Designing a minibinder against the recombinase XerC

The target is the site-specific recombinase XerC from Mycobacteriales, possibly a single domain of it: MTASPAISDADRIAAAQAYIDALASHDASKVPFAPGCTRVEVGLKTGFSGNHLRRSLNRGMQYRVIRSVTAPEFTIDGDTVRARFDLSTKPSLAGRRVGAHIDETFLIPADDPAGRAQIHHIRANIRPFLTR

The starting binder has 68 residues: VTYEEFIKFFDDVMDEVEALDSEEEKARRAEFRRSRREQIRAFFEANGDIKDERKVEYLIVLVFQSLR

This is the structural model for those sequences.
């Protein structure tokens, strides 16, 4: 047993997974945002607090069009959880499926003062694609 | 990608957004939707059909980012 309740890699991955699940479900009630959580997408700050991010996931226009997400591939590097996955959208363009390759990192410290996994920063790289 | 193809995609996106909207939210968003449709029209008027898939991907990103 470590000196405090351990914040395991599994718990940290579960926190990231909760965020990704909310992208498709539009229910971010279970996402463990730290109060000061921020988000940057493709170099643009799009999230300013845990409350703002929860509202964004619950009501954000871009999330309403998500059809599905694939099972993420998770990697742990220090305090960072990285997730790589794809999403697809409900609308098509010229008869072709619109999707995106997502490469996302979550700052989820193993030594969080709250004693539980919380997301403090999100960085997303988003690369749209057309398939058929 | 032609203007007609892209405007249909935009309209389909906005229809999905509006499916969950209250009457007040629909009304507030209606001017945004009209304004963005005009921007798309003007873009294709200035540029013609878009054949470069990187430019198509860029336009898709712009549509989704502008919905924030």
């Amino acid at each position: 047993m470590t000196a405090s309740p351990a914040i395991s890699d599994a718990d940290r991955i579960a926190a990231a997974q909760a965020y990704i699940d909310a992208l498709a479900s539009h229910d971010a009630s279970k996402v463990p945002f730290a109060p000061g959580c921020t988000r940057v997408e493709v170099g643009l700050k799009t999230g300013f607090s845990g409350n703002h991010l929860r509202r964004s996931l619950n009501r954000g226009m871009q999330y309403r069009v998500i059809r599905s997400v694939t099972a993420p591939e998770f990697t742990i590097d220090g305090d960072t959880v990285r997730a790589r996955f794809d999403l697809s959208t409900k609308p098509s363009l010229a008869g072709r499926r619109v999707g995106a390759h997502i490469d996302e990192t979550f700052l989820i410290p193993a030594d969080d003062p709250a004693g539980r996994a919380q997301i403090h920063h999100i960085r997303a790289n988003i690369r749209p694609f057309l398939t058929r | 990608v032609t203007y007609e193809e892209f405007i249909k995609f935009f309209d389909d996106v906005m229809d999905e957004v509006e499916a969950l909207d209250s009457e007040e939210e629909k009304a507030r968003r209606a001017e945004f939707r009209r304004s963005r449709r005009e921007q798309i029209r003007a873009f294709f008027e200035a540029n013609g059909d878009i054949k470069d898939e990187r430019k198509v991907e860029y336009l898709i990103v712009l549509v989704f980012q502008s919905l924030r």

The binder's three helices meet a site that includes a target helix carrying Met61, Gln62, Arg64 and Val65, a loop from Lys90 to Ala94, and strands carrying Glu41, Thr89, Val98 and Arg127 to Leu130. Every structure and binding effect here is computed, not measured. Each variant carries mutations in the binder and is compared with the parent sequence, the best design up to that point.

1. Problem: Binder Arg68 lies against target Thr46 and forms a salt bridge with Glu41. What does R68N do? Solution: Predicted affinity is about the same, and the parent sequence stays. Asn68 only grazes target Glu41, Thr46 and Gln62, which suggests the salt bridge adds little.

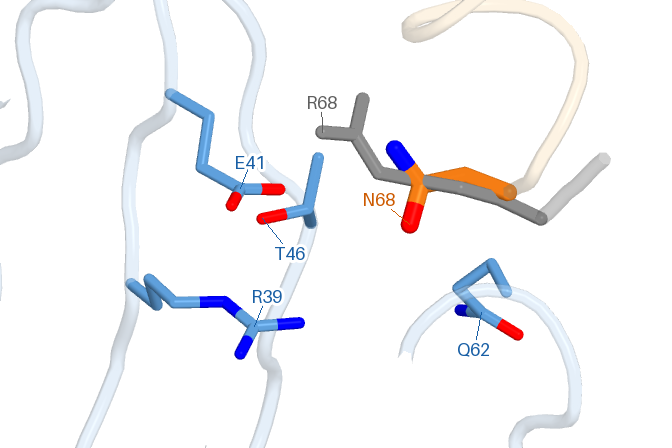
R68N, with the old side chain gray, the new one orange, and target Arg39, Glu41, Thr46 and Gln62 blue. Only one of the repeated predictions is pictured each time, with dashes for its possible hydrogen bonds; only those that persist from model to model count as bonds in the text.

2. Problem: Binder Val61 rests on target Pro128. How does V61T, similar in size but polar, fare? Solution: Computed binding goes up, and this variant becomes the parent sequence. Thr61 hardly reaches Pro128, while binder Ile60 gains contact with target Leu130, so the benefit may be indirect.

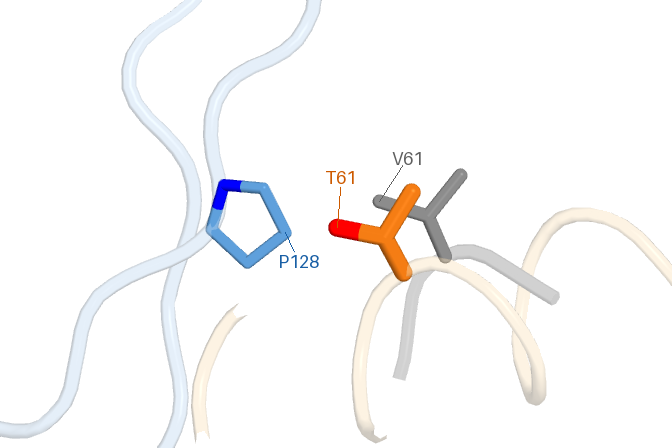
V61T beside target Pro128.

3. Problem: Binder Arg29 touches target Met61 near the like-charged Arg64, Glu53 pairs with target Arg96, and Glu57 meets target Phe129. What follows from R29K, E53D and E57Y together? Solution: Predicted affinity falls. Lys29 keeps the same neighbours and Tyr57 touches target Pro128 and Phe129, but the shorter Asp53 loses the salt bridge. No single mutation can be blamed.

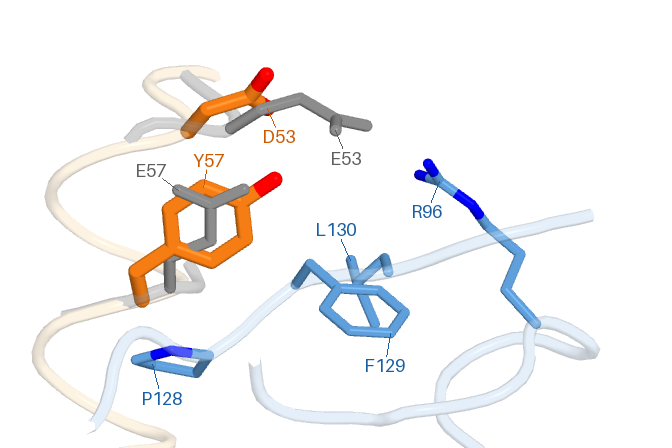
E57Y and E53D with target Arg96, Pro128, Phe129 and Leu130.

4. Problem: What if R29Q alone removes the positive charge beside target Met61 and Arg64? Solution: The variant is expected to be a weaker binder. Gln29 still touches Met61, but binder Phe64 loses target Val98 and binder Leu67 loses Met61. Disturbed packing may outweigh any relief from repulsion.

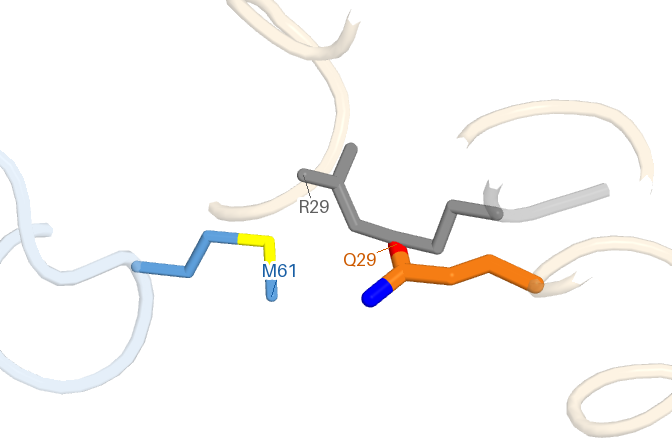
R29Q beside target Met61.

5. Problem: Binder Phe64 sits against target Val65, Thr89 and Val98. What is the effect of F64N? Solution: Computed binding goes down. Asn64 merely brushes target Pro128, probably because a small polar amide cannot cover the largely nonpolar patch under the ring.

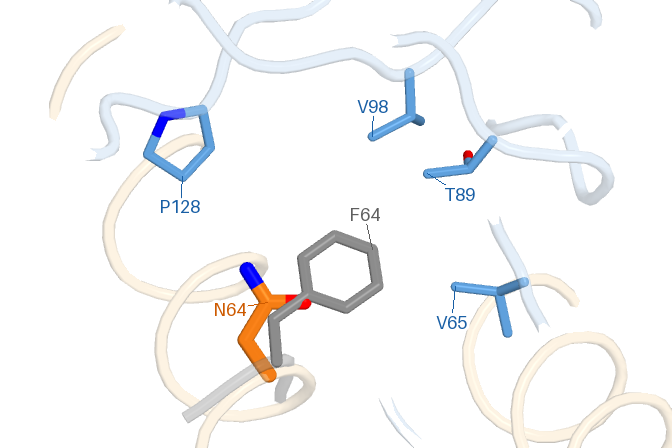
F64N with target Val65, Thr89, Val98 and Pro128.

6. Problem: Asp21, in a binder loop, forms a salt bridge with target Arg64. How does D21Q compare? Solution: Predicted affinity holds roughly level, and the mutation is not kept. Gln21 gives up the bridge and skims target Met61 while other contacts shift, so this charge pair appears dispensable.

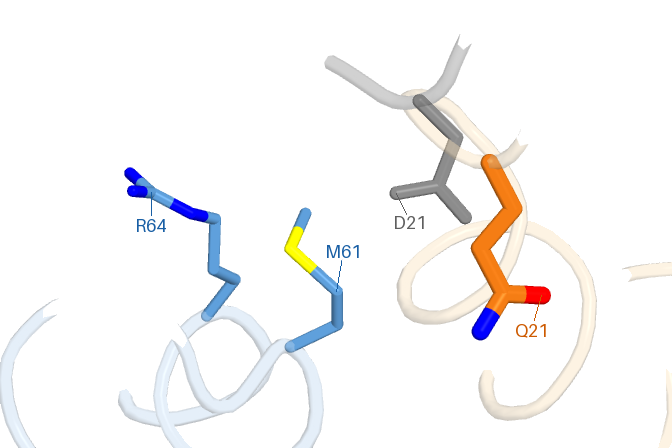
D21Q with target Met61 and Arg64.

7. Problem: Phe9, in the binder's first helix, contacts target Pro91, Leu93 and Val98. What happens when F9Y adds a hydroxyl? Solution: Computed binding hardly moves, so Phe9 stays. Tyr9 keeps those partners and adds target Ser92, though binder Val17 loses its contacts. Either aromatic ring seems to fit.

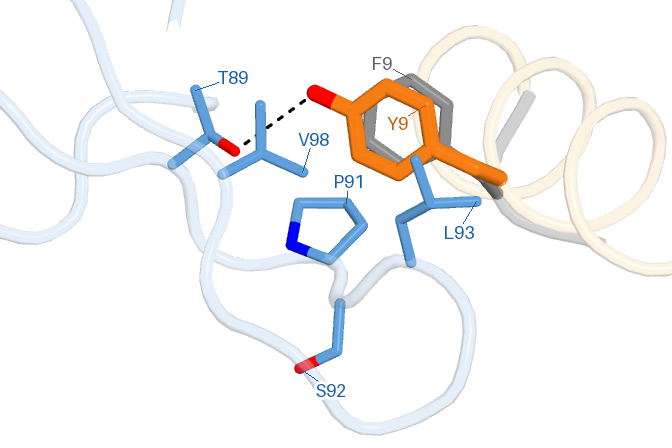
F9Y with target Pro91, Ser92, Leu93 and Val98.

8. Problem: Binder Val17 touches target Met61 and makes a backbone hydrogen bond to Arg64. What does V17A bring? Solution: It is predicted to boost binding and joins the parent sequence. Ala17 keeps both interactions, and among other gains and losses, binder Glu16 and Leu67 reach target Val65. A smaller side chain may let the helices settle against the target.

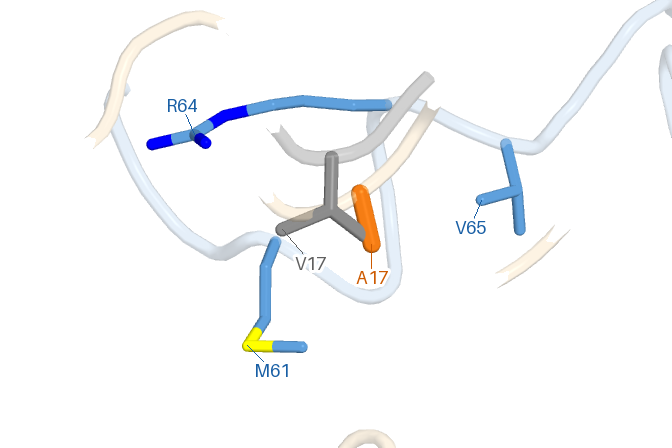
V17A with target Met61, Arg64 and Val65.

9. Problem: Binder Leu20 grazes target Arg64, Asp21 pairs with that arginine, and Glu45 has no lasting target contact. How do L20Q, D21L and E45K fare together? Solution: Predicted affinity rises, and all three are carried forward. Gln20 still grazes Arg64, Leu21 brushes target Met61, and Lys45 finds no steady partner. Arg64 loses both the salt bridge and the hydrogen bond from binder Ala17, so the contacts do not explain the gain.

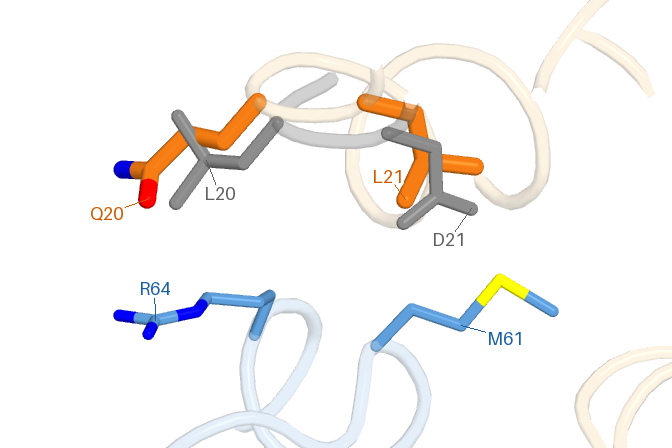
D21L and L20Q with target Met61 and Arg64.

10. Problem: Binder Glu16 now pairs with target Lys90 and touches Val65, binder Glu57 pairs with target Arg127 and touches Pro128, and binder Phe64 covers target Thr89 and Pro128. What do E16Q, E57M and F64L do? Solution: Together they are predicted to diminish binding. Gln16 meets target Lys90 and Pro91, and Met57 lies along target Pro128 to Leu130, but both salt bridges vanish and Leu64 has no stable contact. Any of these losses could contribute.

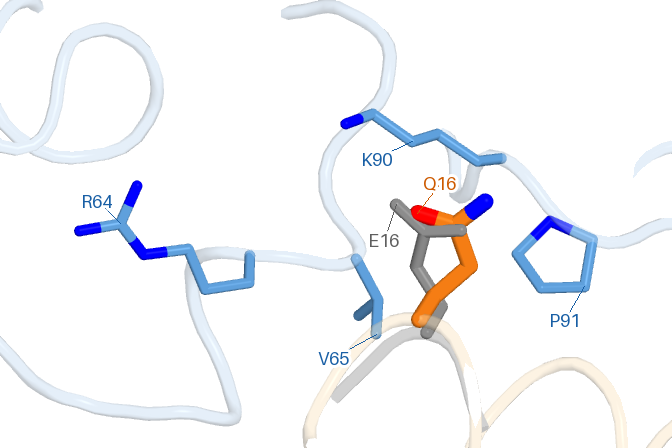
E16Q with target Arg64, Val65, Lys90 and Pro91.

11. Problem: Binder Arg68 still pairs with target Glu41. What comes of R68M? Solution: Computed binding is essentially unchanged, and Arg68 remains. Met68 scarcely reaches Glu41, again suggesting that this terminal bridge matters little.

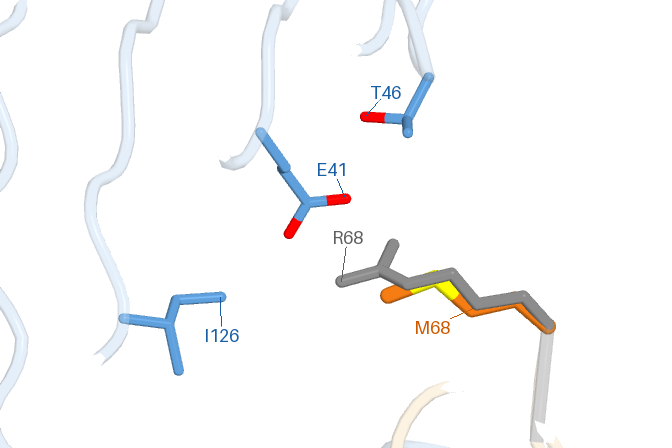
R68M with target Glu41, Thr46 and Ile126.

12. Problem: Binder Ala17 rests against target Met61. How does A17M fare? Solution: Predicted affinity falls sharply. Met17 touches target Gln62 as well as Met61, but binder Val1 loses target Leu93 and binder Arg68 loses its bridge. The longer side chain may push the binder out of position.

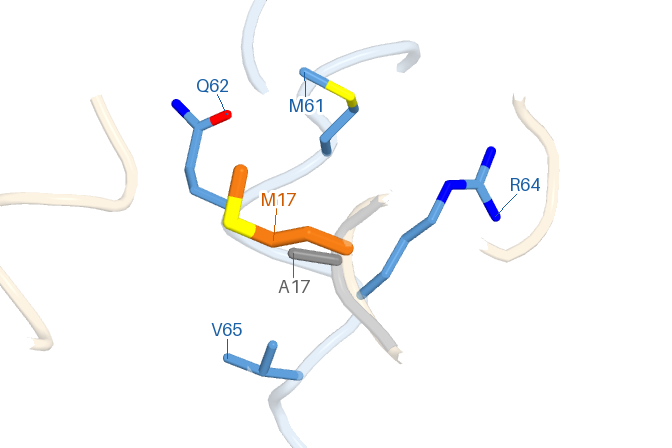
A17M with target Met61, Gln62, Arg64 and Val65.

13. Problem: Binder Phe9 contacts target Pro91, Ser92, Leu93 and Val98, while binder Leu21 brushes target Met61 and binder Arg68 pairs with target Glu41. What follows from F9D, L21I and R68M? Solution: This variant is expected to be a far weaker binder. It cannot be placed reliably on the target. A charge on the nonpolar patch makes F9D the likeliest cause, since R68M alone changes little, but its effect is not isolated.

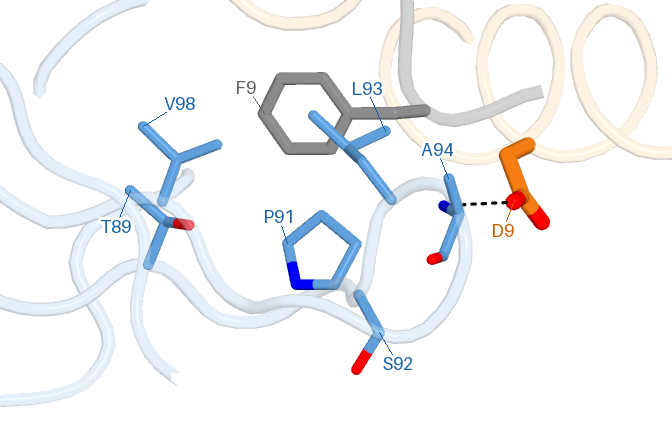
F9D with target Pro91, Ser92, Leu93 and Val98.

14. Problem: Binder Asp12 touches target Pro91, Arg29 touches target Met61, and Ile60 sits on target Val98 and Pro128. What about D12V, R29F and I60W? Solution: Computed binding goes down steeply. No trustworthy arrangement of the complex emerges. Tryptophan may be too bulky against the target strands, though either other mutation could be responsible.

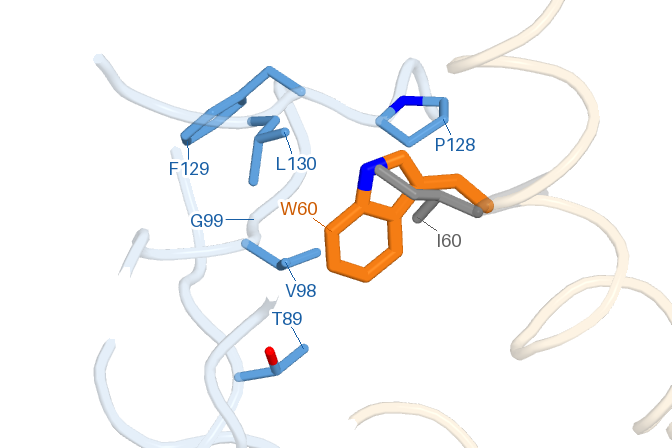
I60W, overlaid on the parent sequence's pose, with target Val98, Pro128 and Leu130.

15. Problem: Binder Ala17 meets target Met61, Thr61 grazes target Pro128, and Leu67 lies against target Gln62 and Val65. How do A17Y, T61G and L67Q compare? Solution: Predicted affinity falls. Tyr17 spreads over target Met61, Gln62 and Val65, while Gly61 and Gln67 make only glancing contacts. Crowding at position 17, a helix loosened by glycine and lost leucine packing are all plausible causes.

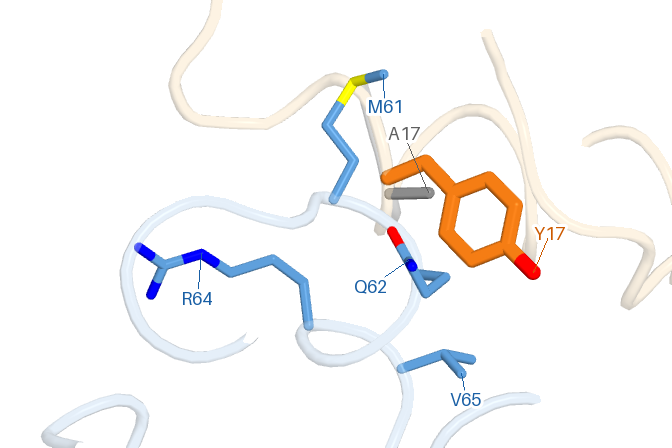
A17Y with target Met61, Gln62, Arg64 and Val65.

16. Problem: Binder Thr61 only skims target Pro128. What does the much larger side chain of T61W do? Solution: Computed binding stays about level, and the parent sequence stands. Trp61 rests on Pro128 as binder Glu57 loses it, perhaps an even trade.

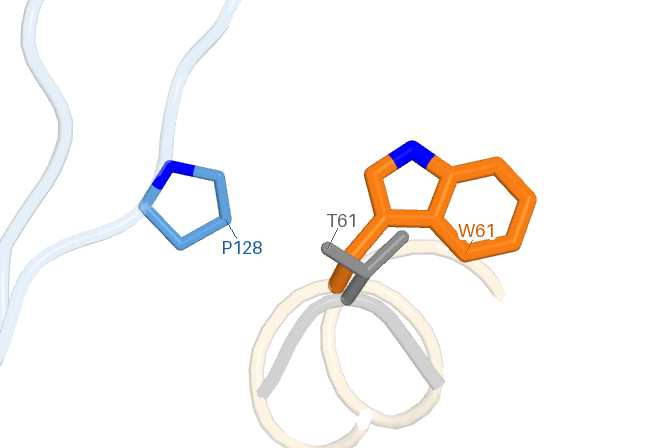
T61W beside target Pro128.

17. Problem: How does T61F fare at the same spot beside target Pro128? Solution: Predicted affinity is much the same, so Thr61 is retained. Phe61 reaches target Val42 and Pro128, but binder Val56 and Glu57 lose packing while Ile60 gains some. These changes may cancel.

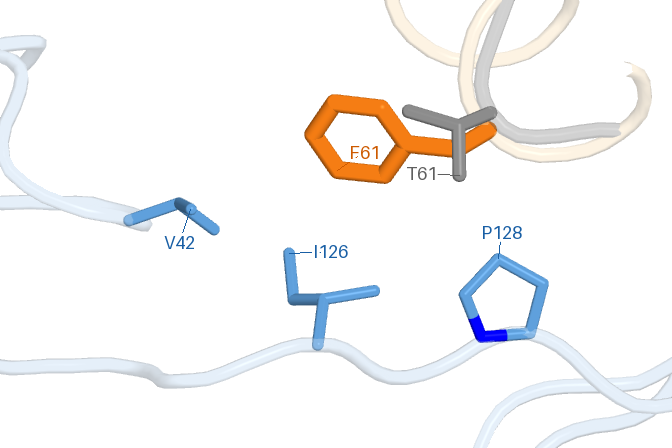
T61F with target Val42, Ile126 and Pro128.

18. Problem: Binder Phe9 spans target Pro91, Ser92, Leu93 and Val98. What happens with F9V, which is smaller but still nonpolar? Solution: It is predicted to diminish binding greatly. No reliable bound structure results. Since tyrosine is tolerated, this position probably needs the reach of a ring as well as hydrophobicity.

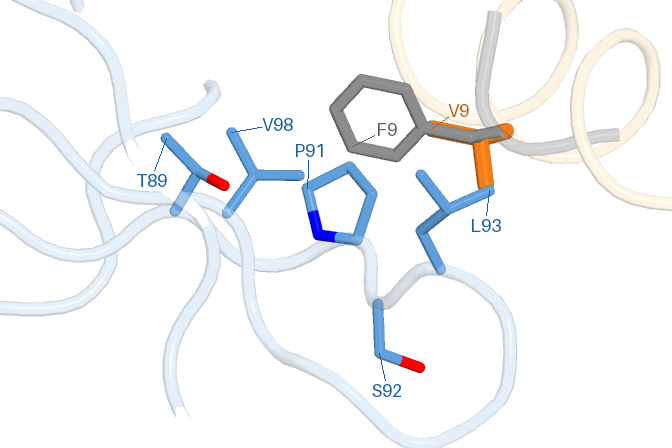
F9V with target Pro91, Ser92, Leu93 and Val98.

The best design overall, variant 9, carries V17A, L20Q, D21L, E45K and V61T. Its interface is confidently modelled, and it is expected to be a far stronger binder than the start: VTYEEFIKFFDDVMDEAEAQLSEEEKARRAEFRRSRREQIRAFFKANGDIKDERKVEYLITLVFQSLR

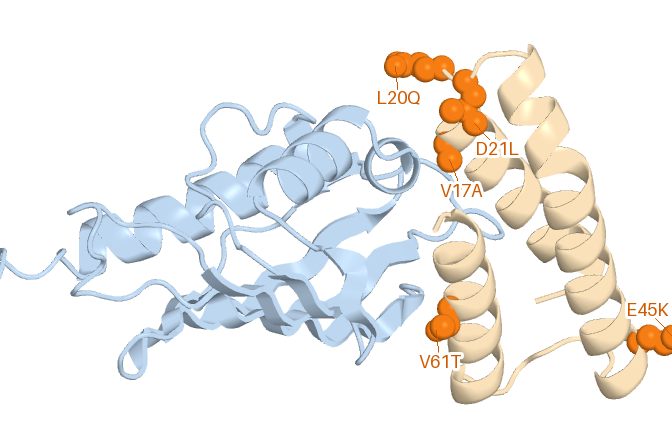
The final complex, with the target pale blue, the binder pale orange, and side chains that differ from the start as orange spheres.

The predictions favor a binder with an aromatic ring at position 9 against target Pro91, Leu93 and Val98, a small alanine at 17 beside target Met61, and phenylalanine at 64 over target Thr89 and Pro128. They prefer arginine to glutamine at 29 and threonine to valine at 61, where large rings do about as well as threonine. Keeping binder Ile60, Leu67 and the glutamates at 16 and 57, which pair with target Lys90 and Arg127, looks prudent, though the evidence comes only from combined mutations. The same caveat applies to binder Gln20, Leu21 and Lys45. Salt bridges from binder positions 21 and 68 appear optional. The substitutions to avoid are a small or charged residue at 9, a bulky one at 17, and a small polar one at 64.